Nanobody variants against a nuclear transport factor 2 family protein

Target, a nuclear transport factor 2 family protein from the Terrabacteria group: MTKDEIQQRIRAIYQDILIDLKVECIDDYFATDYTQVTDHDKVDLAGFKAHLSKLKEVVEKLTVESFKDELVDERQRSVFLRYDVKVLKKDGSEGVVEVYAIFKFNEEGKLVSCRELTQESNRDVQGLGSIS

Starting nanobody, numbered sequentially along the chain: QVQLQESGGGLVQPGGSLRLSCAASGFTLEFSRMSWVRQAPGEGREWVSGITGRDGKTDYADSVKGRFTIARDNVKNTLYLLMDSLKSDDTAVYYCAKRWPFYSWILKNEYESWGQGTQVTVSS

Computed backbone of the complex, before any changes:
């Protein structure tokens, strides 16, 4: 994958999957052996699908205005992204989450792994990722 | 595929102690955010205690703080709730529950899986 292909693919993934929560599109973008580690949690592809489906039930709207930092490595087929996600839940509550994410693509151009760190800016939470 | 099985409940006198166990299968307990939740007769569910995945940070409801201890055995894939100084108000069905991963704020009070529960009765 070229740098431009990586950048185009990750934007399509964010729009269809992470913003629009189109669970039916996951297999078009994600490898069957996909794994994701976010903070202290790890899921496989099935777990990611279940998580996205649950978000769709709870979230009214997700907004990402821009990728504040974007670093691409063609050799590793990887992209680093730093951005804020504005979250509006269906119960009316709102929040902002800062995300630091590294994605890796396989030779077929599908996501094979993601490592994320997140930071919530307007929540009363105890420690990273809230225990309760 | 995720399964949770509680045990260790029973009848105890006020001031007594119990250890609840939750055997987990179909996932790795060490990497999962887990909670104990109880339901007294005629009442809603009350969060009791939680533990985070790999770093094992714990927290407790004010009503049990200092009396209850959440713990886990990653080799046995088993979660525990050690209950000391039991009071009649602690009488409830106690559930082991797996929380959804990621973005705990977004999915606060949302649970992926529940066990069947184990009855704890504190009576003189």
């Amino acid at each position: 994958m070229t740098k431009d292909e990586i950048q185009q693919r990750i934007r399509a993934i964010y729009q269809d999957i992470l913003i629009d929560l189109k669970v039916e599109c996951i297999d078009d973008y994600f490898a069957t052996d996909y794994t994701q580690v976010t903070d202290h949690d790890k899921v496989d592809l099935a777990g990611f699908k279940a998580h996205l489906s649950k978000l769709k039930e709870v979230v009214e709207k997700l907004t990402v205005e821009s990728f504040k930092d974007e670093l691409v490595d063609e050799r590793q087929r990887s992209v680093f992204l730093r951005y804020d996600v504005k979250v509006l839940k269906k119960d009316g509550s709102e929040g902002v989450v800062e995300v630091y994410a590294i994605f890796k693509f396989n030779e077929e151009g599908k996501l094979v792994s993601c490592r994320e760190l997140t930071q919530e800016s307007n929540r009363d939470v105890q420690g990273l990722g809230s225990i309760s | 595929q995720v399964q949770l099985q509680e045990s260790g409940g029973g009848l105890v006198q006020p001031g007594g102690s119990l250890r609840l166990s939750c055997a987990a299968s179909g996932f790795t307990l060490e990497f999962s955010r887990m909670s104990w939740v109880r339901q007294a007769p005629g009442e809603g569910r009350e969060w009791v205690s939680g533990i985070t995945g790999r770093d094992g940070k714990t927290d407790y409801a004010d009503s049990v703080k200092g009396r209850f201890t959440i713990a886990r055995d990653n080799v046995k894939n088993t979660l525990y709730l050690l209950m000391d100084s039991l009071k009649s108000d602690d009488t409830a069905v106690y559930y082991c529950a797996k929380r959804w991963p990621f973005y705990s704020w977004i999915l606060k009070n949302e649970y992926e899986s529940w066990g069947q529960g184990t009855q704890v009765t504190v009576s003189s």

All structures and outcomes here were computed, and none rested on a binding measurement.

1. The first step made W100->L and S104->Y in the binder's CDR3. W100 had rested against target helix residues A50, H51 and K54, and S104 had hydrogen-bonded to the backbone of target S130. The variant's predicted affinity came out behind that of the starting design, which remained the template (the best design so far). No reliable pose emerged. Less cover on the helix or crowding by the tyrosine could have been responsible.

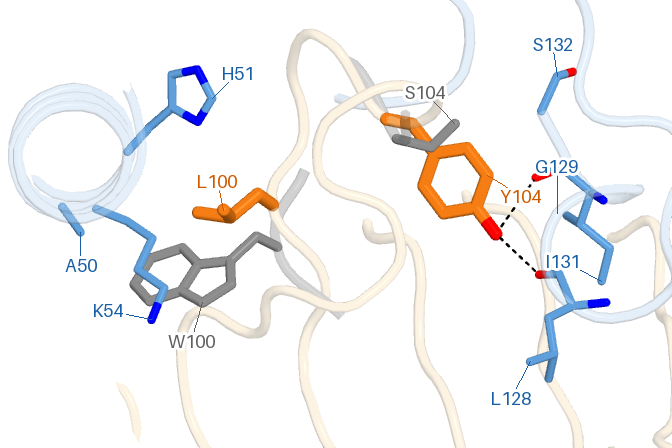
Binder replacements S104->Y and W100->L, with old side chains in gray, new ones in orange, and target residues including A50, H51, K54 and I131 in blue. The close-ups each come from a single predicted structure, whose polar contacts are dashed; the discussion ignores those that don't recur across predictions.

2. D59->I in CDR2 was paired with I106->L in CDR3. D59 had touched target I131, while I106 had met target V87 and hydrogen-bonded through its backbone to K89. Against the template, the pair likely tied on binding and was not kept. I59 had no lasting contact, whereas L106 retained the bond and reached target L55 and V59. Leucine plausibly served as a similar hydrophobic filler.

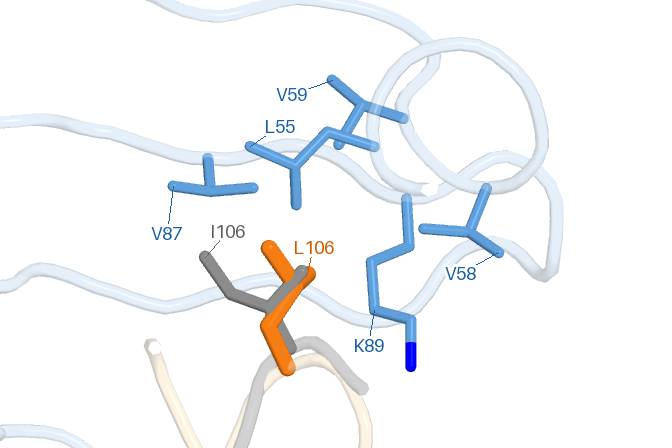
Binder I106->L beside target L55, V58, V59, V87 and K89.

3. This step combined W100->H, Y103->T and W105->Y. W100 had covered the target helix around H51, Y103 had hydrogen-bonded to target E116 and touched T118, and W105 had lain against target V87, E94, G95 and E120. According to the prediction, the replacements made the binder worse at holding the target. The complex could not be modelled with confidence. Shrinking three aromatics probably cost buried surface, though their shares could not be separated.

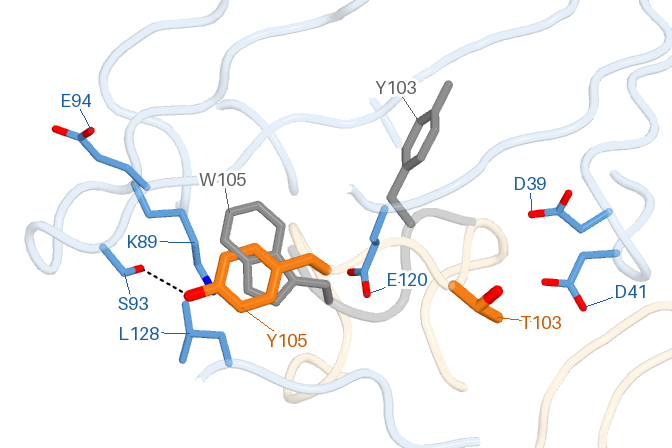
Binder W105->Y and Y103->T, with target residues including D41, K89, E94 and E120.

4. D55->E, R99->T and E110->Q came next. D55 had hydrogen-bonded to target H40 and R99 to the backbone of target S132, while E110 had formed a salt bridge with target K54. For this binder, the set was predicted to hinder binding. Its pose was uncertain, but threonine may have lacked arginine's reach, and neutral glutamine could not have supplied the salt bridge.

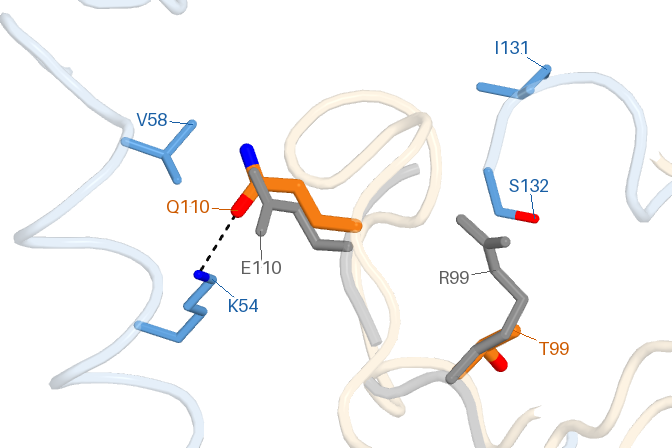
Binder E110->Q and R99->T with target K54, V58, I131 and S132.

5. F31->D in CDR1 accompanied T52->R in CDR2. F31 had only grazed target H40, D41 and K42, and T52 had touched target I131. The variant was expected to surpass the template in binding, and took its place. D31 lay against target K42, with a hydrogen bond between their backbones. R52 kept target I131, reached H40 and bonded to the G129 backbone, while binder D55 lost its bond to target H40. An acid near lysine and arginine's longer reach could both have helped.

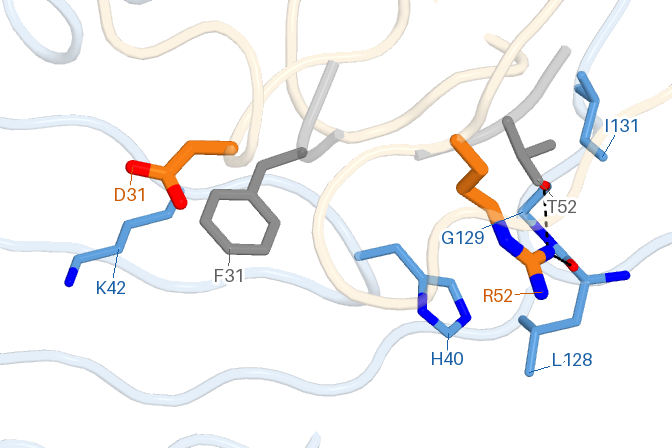
Binder T52->R and F31->D with target H40, K42, L128, G129 and I131.

6. This step made R54->A and F102->D. R54, in CDR2, had touched target V37 and H40, sharing a backbone hydrogen bond with H40, but sat near the like-charged K42. F102, in CDR3, had contacted target Q36, T38, D41, V43 and H51. The modelled grip stayed about as it was, and the template was retained. A54 only brushed target H40, and D102 found no stable partner. Relief of charge repulsion may have offset the lost packing, or the ring may have contributed little.

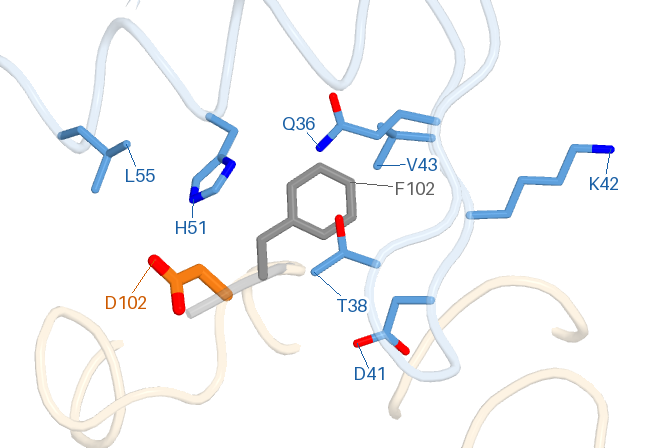
Binder F102->D among target residues including Q36, T38, D41, V43 and H51.

7. K57->Y in CDR2 was combined with Y103->V. In the template, K57 had leaned on target I131, and Y103 on target L55 and T118. Predicted affinity came out about even, and neither replacement was carried forward. Y57 held no persistent contact, and V103 merely skimmed target D41 and G127. The contacts did not explain why these losses cost so little.

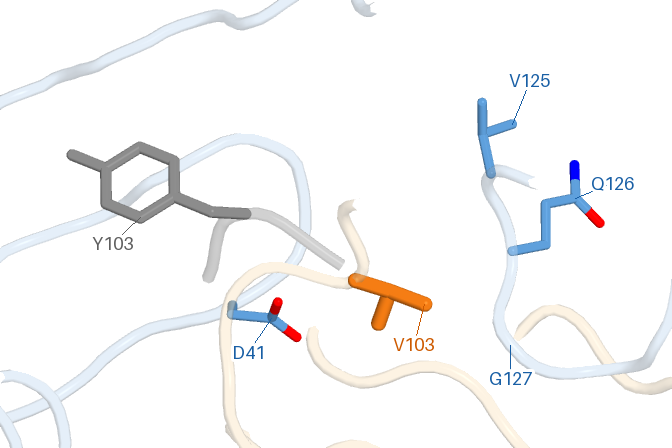
Binder Y103->V near target D41, V125, Q126 and G127, with the old binder laid onto the new pose.

8. The replacements were D31->L and D59->E. D31 had shared a backbone hydrogen bond with target K42, and D59 had rested on target I131. Against the template, the pair likely lost on binding. L31 still touched target K42, but without the bond. E59 added hydrogen bonds to target S130, I131 and S132, while binder R33 lost its own to S130. The new bonds apparently did not make up for the losses.

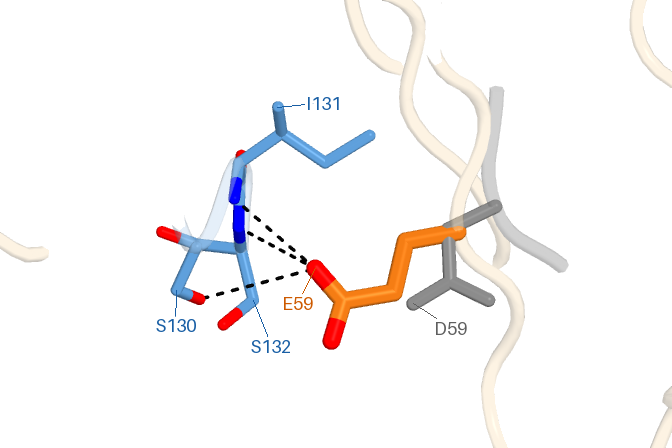
Binder D59->E beside target S130, I131 and S132.

9. D31->E alone lengthened the residue that had lain against target K42 and bonded to its backbone. According to the prediction, this left the binder less able to hold the target. E31 kept the contact but lost the bond, and binder R54 came near the like-charged target R115. Since glutamate preserved the charge, aspartate's shorter shape seemed to matter, perhaps by letting the backbones meet.

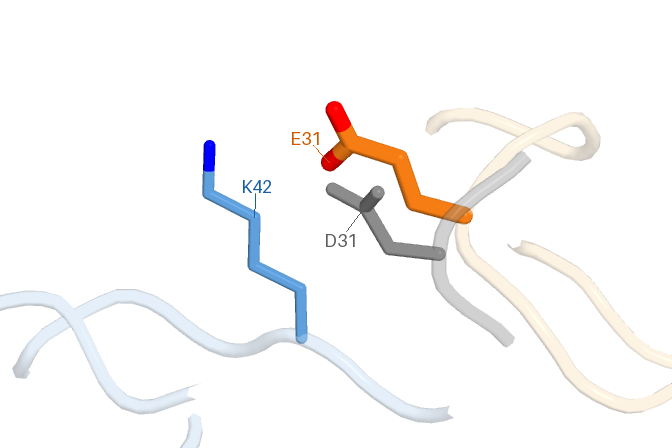
Binder D31->E beside target K42.

10. D31->M, R52->S and R99->M were made together. The old residues had hydrogen-bonded to the target backbone at K42, G129 and S132, respectively, and R52 had also touched target H40 and I131. For this binder, the combination was predicted to hinder binding severely. No dependable placement was found. Disturbing several polar anchors at once was a plausible cause.

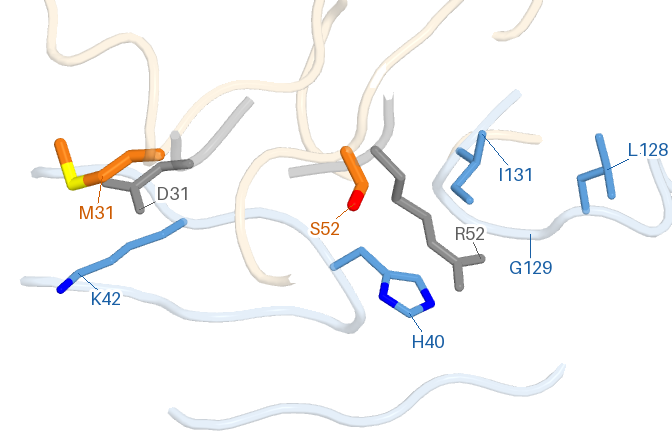
Binder R52->S and D31->M with target H40, K42, L128, G129 and I131.

11. This step introduced W100->Q, F102->Q and I106->Q. W100 had covered target A50, H51 and K54, F102 the target patch around T38 and V43, and I106 target V87. The variant was expected to fall far short of the template in binding. Its pose was too uncertain to assign contacts. Flexible, polar glutamines probably made poor substitutes for so much of CDR3's hydrophobic surface.

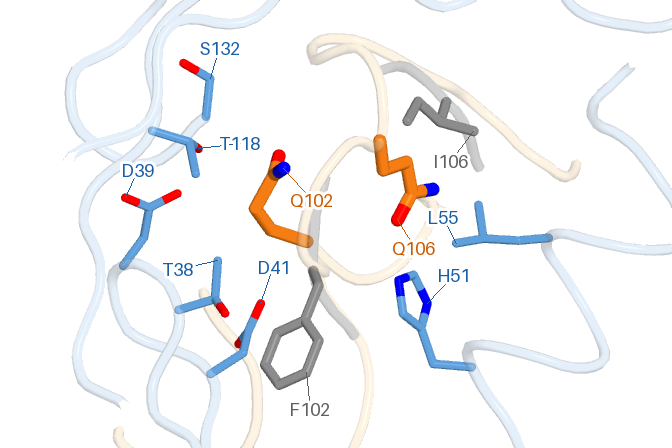
Binder F102->Q and I106->Q, with target residues including T38, D41, H51 and L55.

12. R54->G removed a side chain that had touched target V37 and H40 and lain close to K42. The computed grip tightened, and this variant became the template. G54 hardly met target H40, but new hydrogen bonds joined binder R33 to target D39 and binder G53 to target D41. Binder R52 let go of target I131, and binder F102 of target D41. Removing repulsion from K42 probably helped, and glycine's flexibility may have let the loop settle.

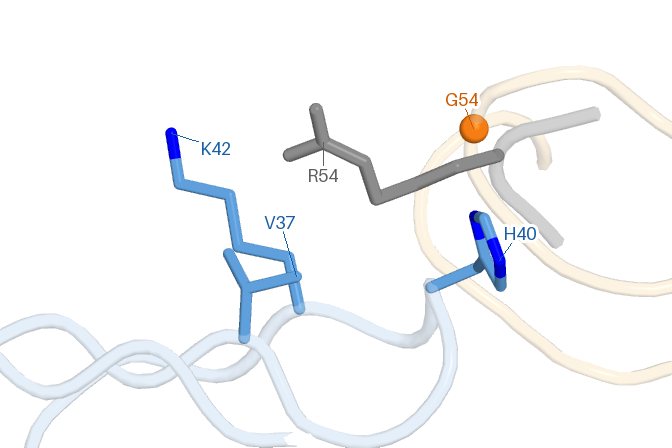
Binder R54->G beside target V37, H40 and K42.

13. K57->R, F102->G and L107->F followed. K57 had touched target I131, F102 target Q36, T38, V43 and H51, and L107, in CDR3, target K54, L55 and V58. Predicted affinity came out far ahead, and all three replacements entered the template. R57 stayed on target I131, the G102 backbone bonded to target D41, and F107 lay along target H51, K54 and L55. Binder Y103 gained target T38, H51 and V97. Glycine may have made room for that tyrosine while F107 covered the helix, but no replacement was tested alone.

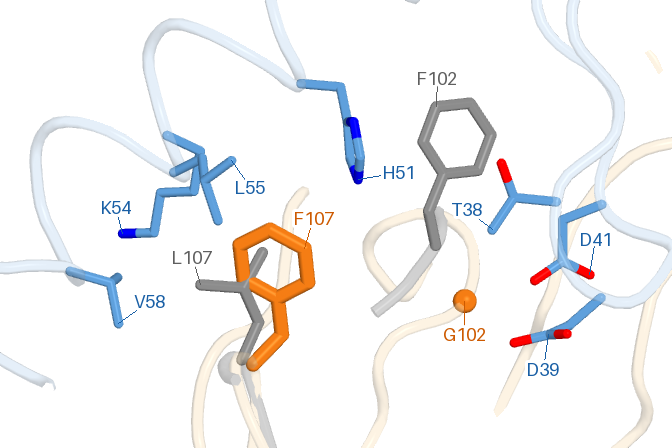
Binder L107->F and F102->G, with target residues including T38, D41, H51, K54 and L55.

14. This step made R33->W, G53->N and P101->Y, one in each CDR. R33 had formed a salt bridge with target D41 and bonded to the D39 and S130 backbones. G53 had bonded to target D41, and P101 had sat against target V43 and H51. Against the template, the variant likely lost heavily on binding. No trustworthy pose resulted. Loss of the salt bridge and added bulk in close quarters were both possible causes.

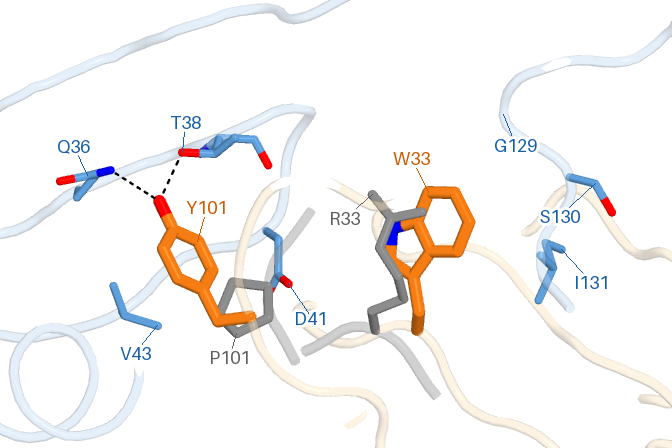
Binder P101->Y and R33->W, with target residues including T38, D41, V43 and S130.

15. CDR2 received R52->Y, D55->E and R57->K. R52 had hydrogen-bonded to target H40, which D55 scarcely reached, and R57 had rested on target I131. According to the prediction, the binder became much worse at holding the target. Y52 met target L128 instead, K57 only grazed it, and E55 had no regular partner. Binder R33 lost its bond to target S130, and binder W47 and R99 their contacts with target S132. The arginines may have helped position the target's C-terminal tail.

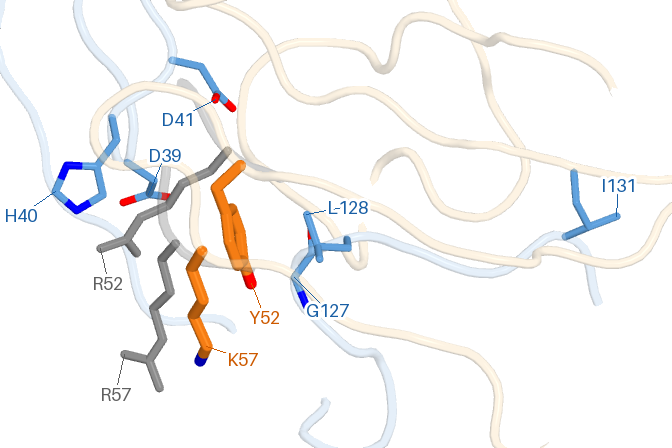
Binder R52->Y and R57->K, with target residues including H40, L128 and I131.

16. R52->I was paired with G102->R. R52 had hydrogen-bonded to target H40, and the G102 backbone to target D41. For this binder, the pair was predicted to hinder binding greatly. I52 touched target H40 and I131 without a hydrogen bond. R102 kept the backbone bond and met target T38, but binder R57, P101 and Y103 lost packing against target I131, H51 and V97, respectively. A missing polar contact at 52, crowding at 102, or both could have accounted for this.

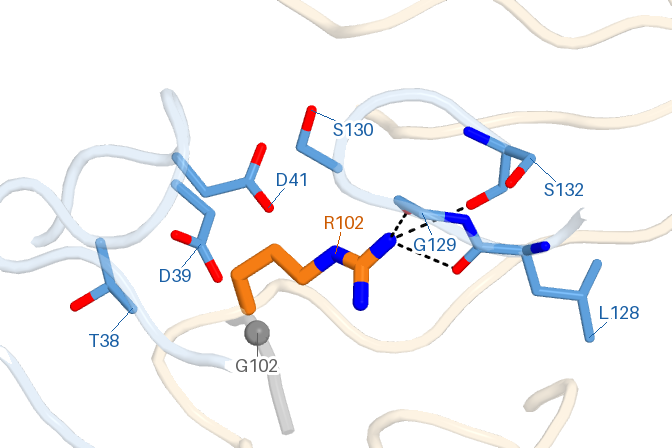
Binder G102->R among target residues including T38, D39, D41 and S130.

17. P101->G and W105->E were made in CDR3. P101 had contacted target V43 and H51, and W105 had spread across target V87, K89, S93, E94, G95, E120 and N122. The variant was expected to fall well short of the template in binding. G101 barely reached target H51. E105 kept target E120 and formed a salt bridge with R123, but left the rest of the patch. The charge pair apparently could not repay the loss of tryptophan's broad face, proline's rigidity, or both.

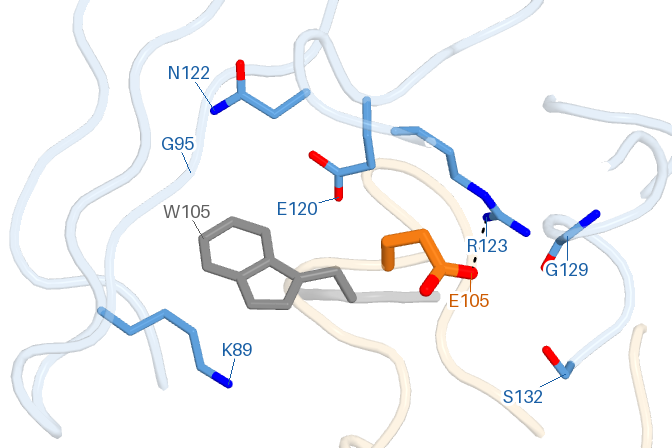
Binder W105->E among target residues including K89, G95, E120, N122 and R123.

The best design overall was the template from step 13, which carried F31->D, T52->R, R54->G, K57->R, F102->G and L107->F. It was predicted to bind far better than the start, and its interface was modelled with confidence.

Final nanobody: QVQLQESGGGLVQPGGSLRLSCAASGFTLEDSRMSWVRQAPGEGREWVSGIRGGDGRTDYADSVKGRFTIARDNVKNTLYLLMDSLKSDDTAVYYCAKRWPGYSWIFKNEYESWGQGTQVTVSS

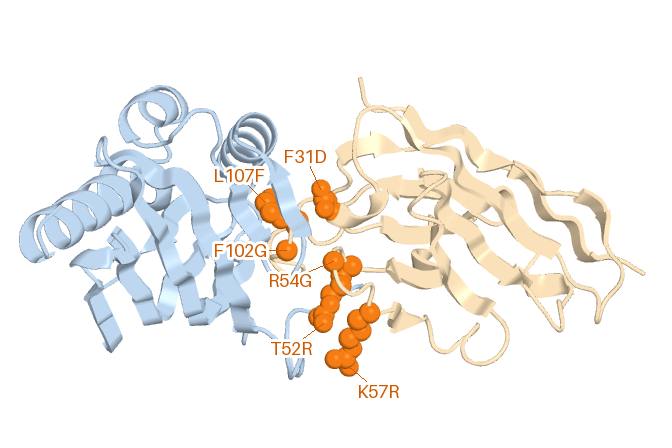
The whole final complex, with the target in pale blue, the binder in pale orange and side chains that differ from the start as orange spheres.

Against this target, the predictions favored a largely aromatic and hydrophobic CDR3. Binder W100 and F107 covered the target helix around H51 and K54, with binder E110 paired to that lysine. Binder P101 and a small G102 sat beside Y103, which reached target T38, V97 and E116, while binder W105 and I106 engaged the target strand bearing V87 and K89.

Around that core, the favored contacts were mostly polar: a short aspartate at binder 31 for target K42, and arginines at binder 33, 52 and 99 for target D41, H40 and S132. Binder R57, D59 and framework W47 lay against the target's tail.

The clearest things to avoid, each isolated by a single replacement, were glutamate at binder 31 and arginine at binder 54, where glycine did better near target K42. Combined replacements argued, with less certainty about each position, against shrinking the CDR3 tryptophans or making them polar, removing the anchoring arginines, and adding bulk at binder 53, 101 or 102.